Designing a minibinder for a bifidobacterial ASCH domain

The target is an ASCH domain-containing protein from Bifidobacterium pseudolongum. Its site is the edge of a strand near the N-terminus, along with neighbouring loops and a helix near the C-terminus. The structures and binding effects described here come from computation, and none is an experimental finding.

Target sequence: MRTTIIITAKIQDEFMELILEGRKKHEIREEPFNGAQAIRYVSSRDGRELGVYRIIDTFEIPRSRKESVIGISAIGAQQFHSLFPDRDDDDRQSLWIAQLGAATTVDELLSGK

Starting binder, 63 residues: MKKPLSLADLLDGWDEIEILTQSGDLLIIIILTYDKDTGKLTIIIIIYRDGREILRIKLELKV

This is the structural model for those sequences.
Amino acid sequence: MRTTIIITAKIQDEFMELILEGRKKHEIREEPFNGAQAIRYVSSRDGRELGVYRIIDTFEIPRSRKESVIGISAIGAQQFHSLFPDRDDDDRQSLWIAQLGAATTVDELLSGK
Amino acid sequence: MKKPLSLADLLDGWDEIEILTQSGDLLIIIILTYDKDTGKLTIIIIIYRDGREILRIKLELKV
């Protein structure tokens, strides 16, 4: 018996291109990944399915330390700060980081490959 | 500190969660969607046997 958890998330086409080019290898979010083994990306522009990507590992940092992950986000510092602005309660909030793996399919995830 | 992992925690911040389980000739798919604006939880259960859909249930709950 195999159980697979997949999270569906929207992504900007520009960020998806960075993933396809191998330049973006981490997903950064303000919500936990909660044990998901993969992310299914859909385009934020038109909702088309862009691919399923494995999650190799996840970790959490305090939001107050967000500067430490700007580099692995693969997006510019200005765009990073626009997505993750300073807040009064940053010390009580978290950022969640997933290391992205290879593109995959639902069938491969179910088979344990 | 151990992070609690509940159904509500899994749905927090995500558009859709799919749980797929393959057991012998059955593929069981559970799709969970939470709409923050309405407070509506949707649960879809789909069962395939040998590639053929044999069950589909949709449950809607207010949270």
């Amino acid at each position: 018996m195999r159980t697979t958890i997949i999270i569906t998330a929207k992504i900007q086409d520009e960020f998806m291109e960075l993933i396809l080019e191998g330049r973006k290898k981490h997903e950064i979010r303000e919500e936990p990944f909660n044990g998901a083994q993969a992310i299914r990306y859909v385009s934020s522009r038109d909702g088309r399915e862009l691919g399923v990507y494995r999650i190799i590992d996840t970790f959490e940092i305090p939001r107050s330390r967000k500067e430490s992950v700007i580099g692995i986000s693969a997006i510019g510092a200005q765009q990073f700060h626009s997505l993750f602005p300073d807040r009064d309660d940053d010390d009580r909030q978290s950022l969640w980081i997933a290391q992205l793996g290879a593109a995959t399919t639902v069938d491969e995830l179910l088979s344990g490959k | 500190m151990k992070k609690p992992l509940s159904l509500a925690d899994l749905l927090d911040g995500w558009d859709e969660i799919e749980i797929l389980t393959q057991s012998g000739d059955l593929l069981i798919i559970i799709i969970l969607t939470y709409d923050k604006d309405t407070g509506k939880l949707t649960i879809i259960i789909i069962i395939y046997r040998d590639g053929r859909e044999i069950l589909r249930i949709k449950l809607e709950l207010k949270v």

The binder lays its first strand alongside the target's. Binder residues E16, E18, L20 and Q22 form backbone hydrogen bonds with target residues T8, I6, T4 and R2, respectively. In the preceding loop, the binder's W14 rests against the target's I7, A9, R29 and F33. Each swap below changes the binder, and each mutant is built on and compared with the best design so far.

What happens when S23A removes a hydroxyl from the first strand? Predicted binding is about the same. Alanine touches the target's M1 just as serine does, suggesting that the hydroxyl adds little. New contacts from the binder's D15 to the target's T8, and from its L27 to the target's L110, bring no clear gain. S23 stays.

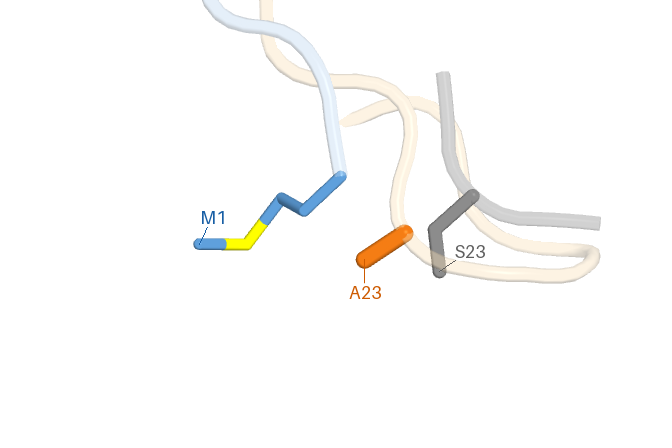
S23A beside the target's M1, with the old side chain in gray, the new one in orange and target residues in blue. Here and below, any dashes link polar atoms that lie close in one sampled model; the description keeps to bonds found in a majority of the models.

How does E16N, a shorter and neutral side chain on the same strand, compare? The prediction is essentially level. Asparagine keeps glutamate's backbone and side-chain hydrogen bonding to the target's T8. It no longer packs against that residue, though the binder's D15 now does. A negative charge seems unnecessary here, but the starting design remains in place.

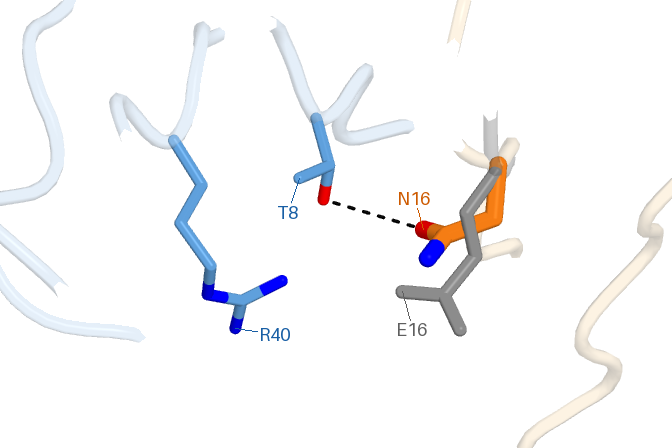
E16N with the target's T8 and R40.

What does an aromatic ring do in mid-strand, as in E18F? Predicted binding is weaker. The original glutamate pairs with the backbone of the target's I6 and forms a salt bridge with its R40. Phenylalanine cannot supply that charge, which may be why the mutant has no reliable bound arrangement. It is set aside.

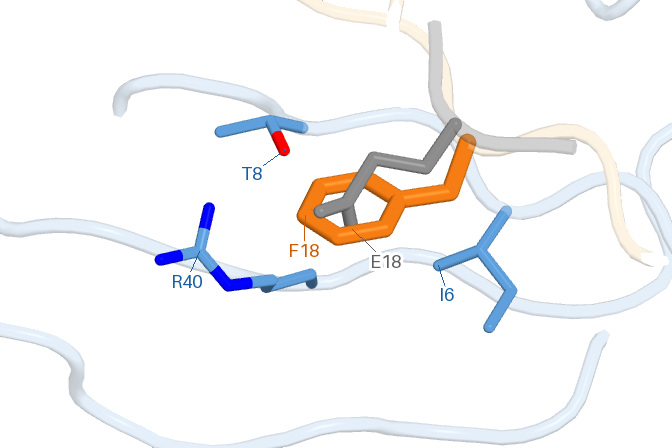
E18F with the target's I6, T8 and R40.

And if E18K reverses the charge there? This mutant comes out behind in the prediction, and its placement on the target is uncertain. Lysine would put a positive charge near the target's R40, plausibly turning attraction into repulsion. E18 is kept.

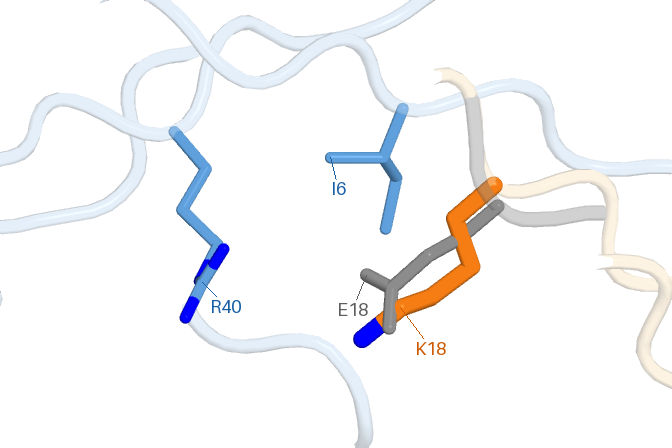
E18K with the target's I6 and R40.

What comes of E16L/I19R, two swaps within the first strand? The pair weakens predicted binding, and no trustworthy pose emerges. Leucine cannot make glutamate's side-chain hydrogen bond to the target's T8, while arginine brings a charge to where isoleucine lies against the target's greasy I5. Either could be responsible, and neither is carried forward.

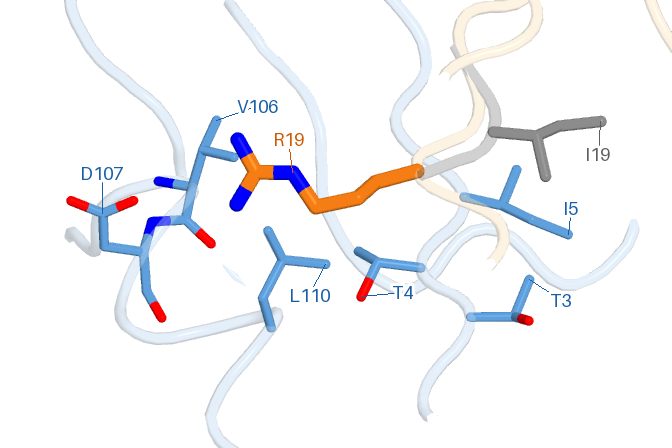
I19R overlaid on the earlier design's pose, with the target's T3, T4, I5, V106, D107 and L110.

How does L20F, a larger hydrophobic residue on this strand, fare? It comes out ahead in the prediction. Leucine touches the target's I6 and L110. Phenylalanine keeps those contacts and the backbone pairing with T4, and also packs against T4 and V106. The ring appears to cover the largely nonpolar patch between the target's strand and helix more fully. The pose shifts too, and the binder's Q22 now leans on the target's L110 and hydrogen bonds to its backbone. This mutant becomes the best design so far.

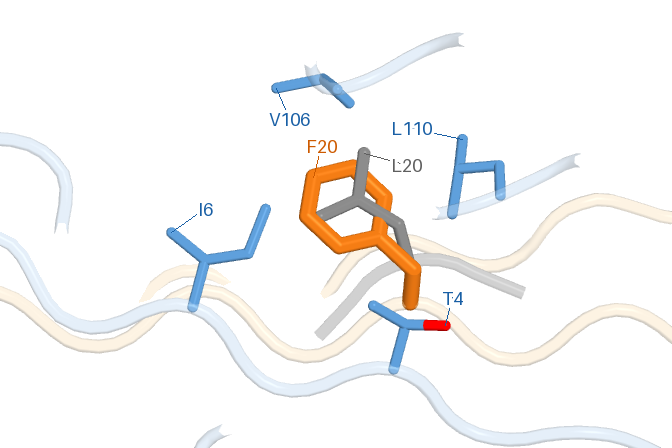
L20F among the target's T4, I6, V106 and L110.

What if E18Y/F20V places a ring at position 18 and a small branched residue at 20? Predicted binding is far weaker, with no dependable pose. Tyrosine lacks the charge for a salt bridge to the target's R40, and valine is probably too short to span the patch from I6 to V106 and L110. Their separate costs are unknown, and both are dropped.

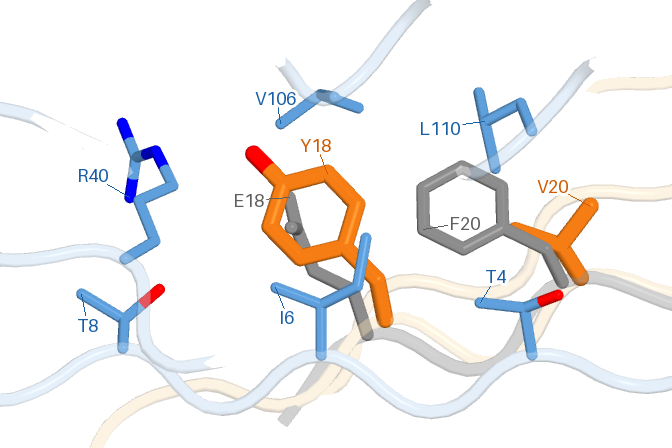
F20V and E18Y with the target's T4, I6, T8, R40, V106 and L110.

What follows when E16Q/E18D neutralizes one glutamate on the strand and shortens the other? Predicted binding is stronger. Glutamine pairs with and packs against the target's T8 as glutamate does, and aspartate retains the backbone pairing with I6 and the salt bridge to R40. These unchanged contacts do not explain the gain, and neither swap can be credited alone. Both join F20 in the best design so far.

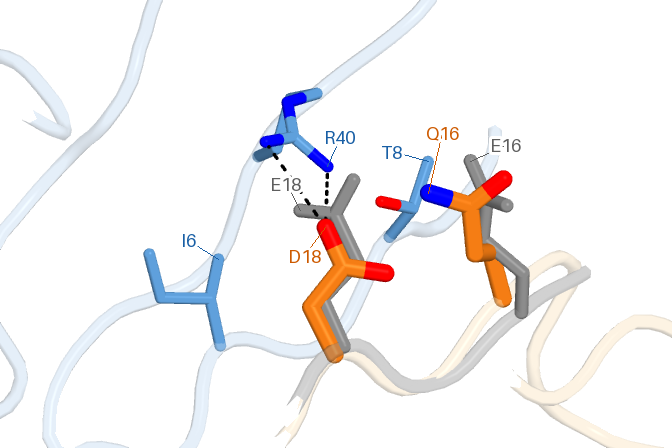
E18D and E16Q with the target's I6, T8 and R40.

How does Q22M, which trades an amide for a thioether late in the strand, turn out? The mutant falls far behind in the prediction. In the current design, glutamine's side chain hydrogen bonds to the target's R2 and to the backbone of its L110. Methionine keeps the strand pairing with R2 and still touches L110, but loses those side-chain bonds, so similar bulk seems insufficient. Further along, the binder's D15 also loses its backbone pairing with the target's T8. Q22 stays.

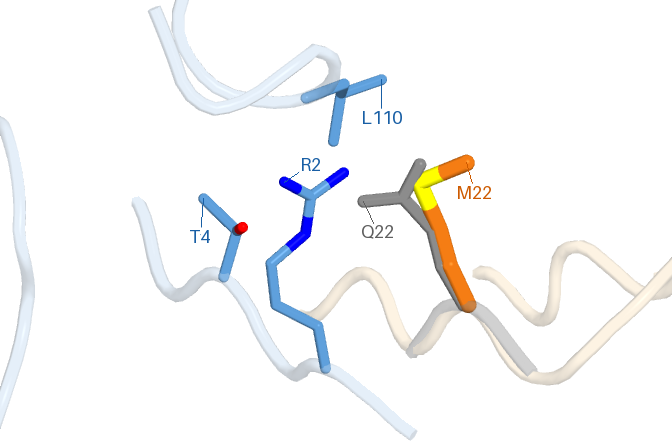
Q22M with the target's R2, T4 and L110.

What about an acid of nearly the same shape, Q22E? Predicted binding weakens. Glutamate keeps the strand pairing and gains a salt bridge to the target's R2, but gives up both the packing and the hydrogen bond with L110. A likely reason is that an amide can donate a hydrogen bond to a backbone carbonyl, whereas a carboxylate cannot. The swap is not kept.

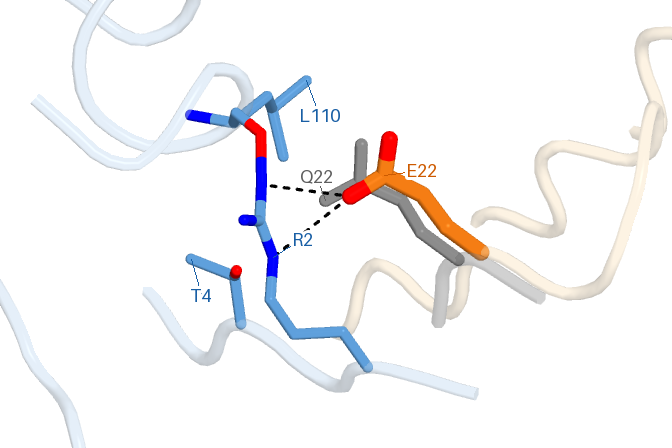
Q22E with the target's R2, T4 and L110.

Where does a still larger ring, F20W, lead? It leads to much weaker predicted binding and an uncertain pose. Phenylalanine sits among the target's T4, I6, V106 and L110, and tryptophan may be too bulky to fit there while the strands stay paired. F20 remains.

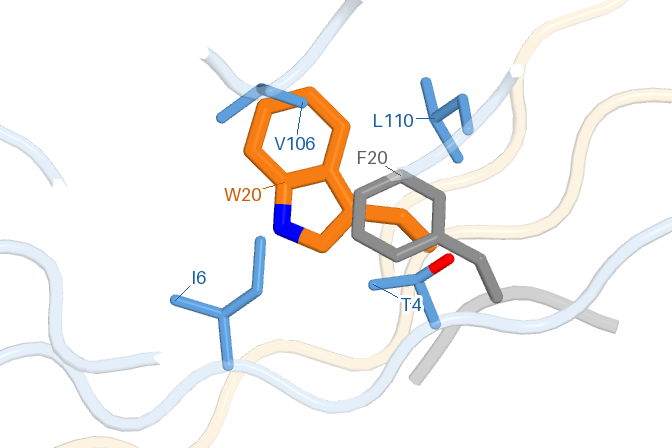
F20W with the target's T4, I6, V106 and L110.

What happens when G13L adds a side chain to the loop before the strand? The mutant comes out far behind in the prediction, without a convincing placement. The glycine's backbone hydrogen bonds to the target's R29. Glycine allows turns that other residues find costly, so leucine may distort the loop or crowd the target. G13 is retained.

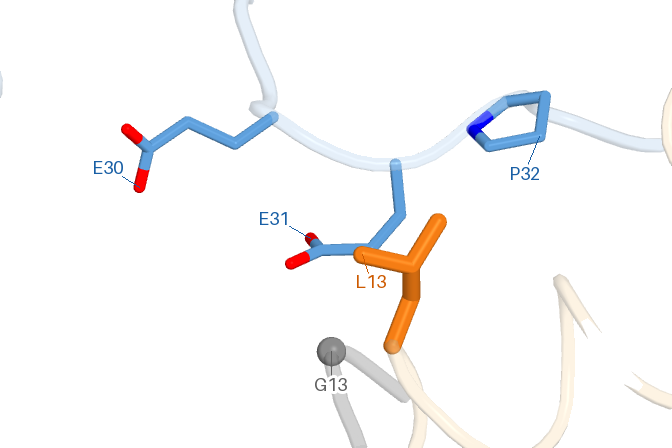
G13L overlaid on the earlier design's pose, with the target's E30, E31 and P32.

How does D15E, which lengthens an acid at the start of the strand, compare? Predicted binding is far stronger. Aspartate pairs with the backbone of the target's T8 and packs against T8 and K10. Glutamate does the same and also reaches A9. Nearby, the binder's L10 gains a backbone hydrogen bond to the target's N34, its D12 meets the target's E31, and its W14 adds contact with the target's P32. Since the charge is unchanged, the extra length may help this whole end settle against the target. The mutant is now the best design so far.

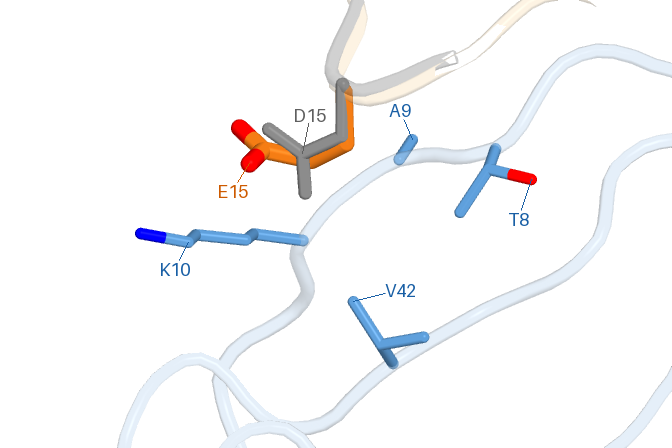
D15E with the target's T8, A9, K10 and V42.

What does Q16L do at the next position along? It makes predicted binding much weaker, and the pose becomes unreliable. Glutamine pairs with and rests against the target's T8. Glutamate, asparagine and glutamine have all been accommodated here, so this spot may prefer a polar side chain, although the contacts do not settle the reason. Q16 stays.

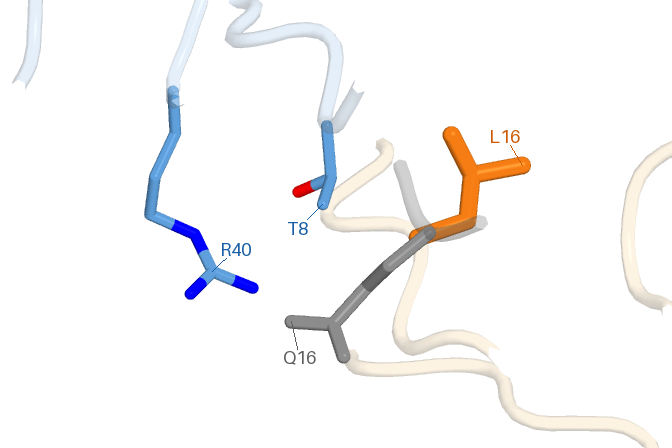
Q16L with the target's T8 and R40.

How does D12E/Q22V, with one swap in the loop and one in the strand, fare? The pair comes out behind in the prediction. Like aspartate, glutamate at 12 touches the target's E31, leaving like charges close together. Valine keeps the strand pairing with the target's R2 but loses glutamine's side-chain hydrogen bonds and its contact with L110. The binder's F20 also slips off the target's T4, while its T21 gains a hydrogen bond to the target's T3. The losses at 22 echo the earlier swaps there, but the blame cannot be apportioned. Neither swap is kept.

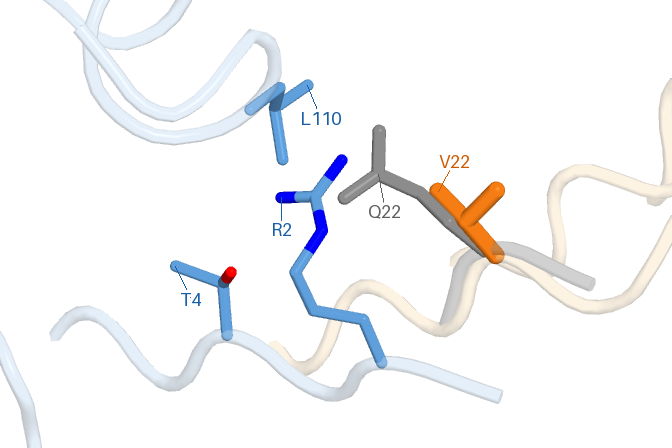
Q22V with the target's R2, T4 and L110.

What results from L10N/F20L, which puts a polar residue in the binder's first helix and returns position 20 to leucine? Predicted binding drops sharply, and no pose can be trusted. The binder's L10 reaches the target's N34 through its backbone, so asparagine might act indirectly by unsettling the helix. Leucine at 20 probably surrenders the ring's broader contact with the target's T4 and V106. The effects cannot be separated, and both swaps are discarded.

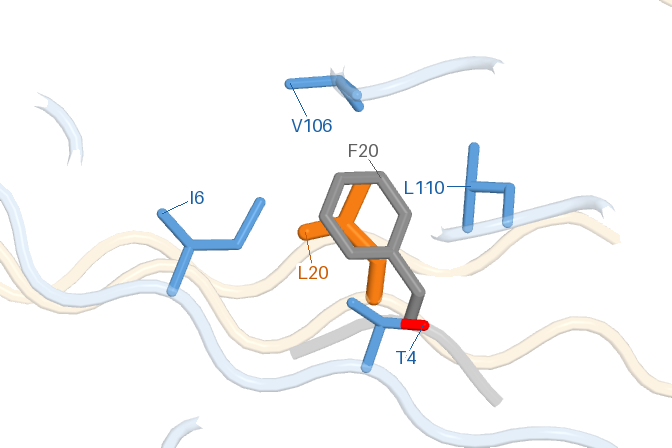
F20L with the target's T4, I6, V106 and L110.

The best design overall carries D15E/E16Q/E18D/L20F. Its predicted binding is far stronger than that of the starting design, and its interface is modelled with confidence.

Final binder: MKKPLSLADLLDGWEQIDIFTQSGDLLIIIILTYDKDTGKLTIIIIIYRDGREILRIKLELKV

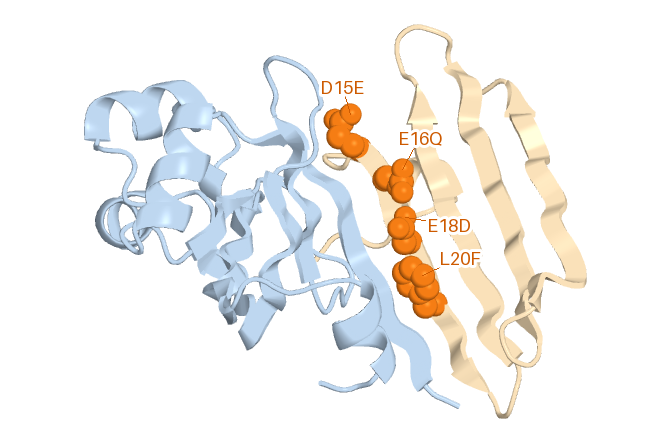
The whole final complex, with the target in pale blue, the binder in pale orange and the side chains that differ from the start as orange spheres.

For this target, the predictions favor a binder strand paired along the target's R2 to T8, with suitable side chains on that frame. They favor glutamate at binder position 15 against the target's T8, A9 and K10, a polar residue at 16, and an acid at 18 facing R40. At 20 they prefer phenylalanine on the patch around I6, V106 and L110, and at 22 a glutamine that bridges R2 and the backbone of L110. The binder's I17 and I19 supply hydrophobic contact with the target's I7 and I5, and its W14 nestles against the target's loop at P32 and F33, though none of the three is tested alone. Position 23 accepts serine or alanine. The predictions argue against leucine in place of G13, leucine at 16, an aromatic or positive residue at 18, tryptophan at 20, and giving up the amide at 22, even for a salt bridge.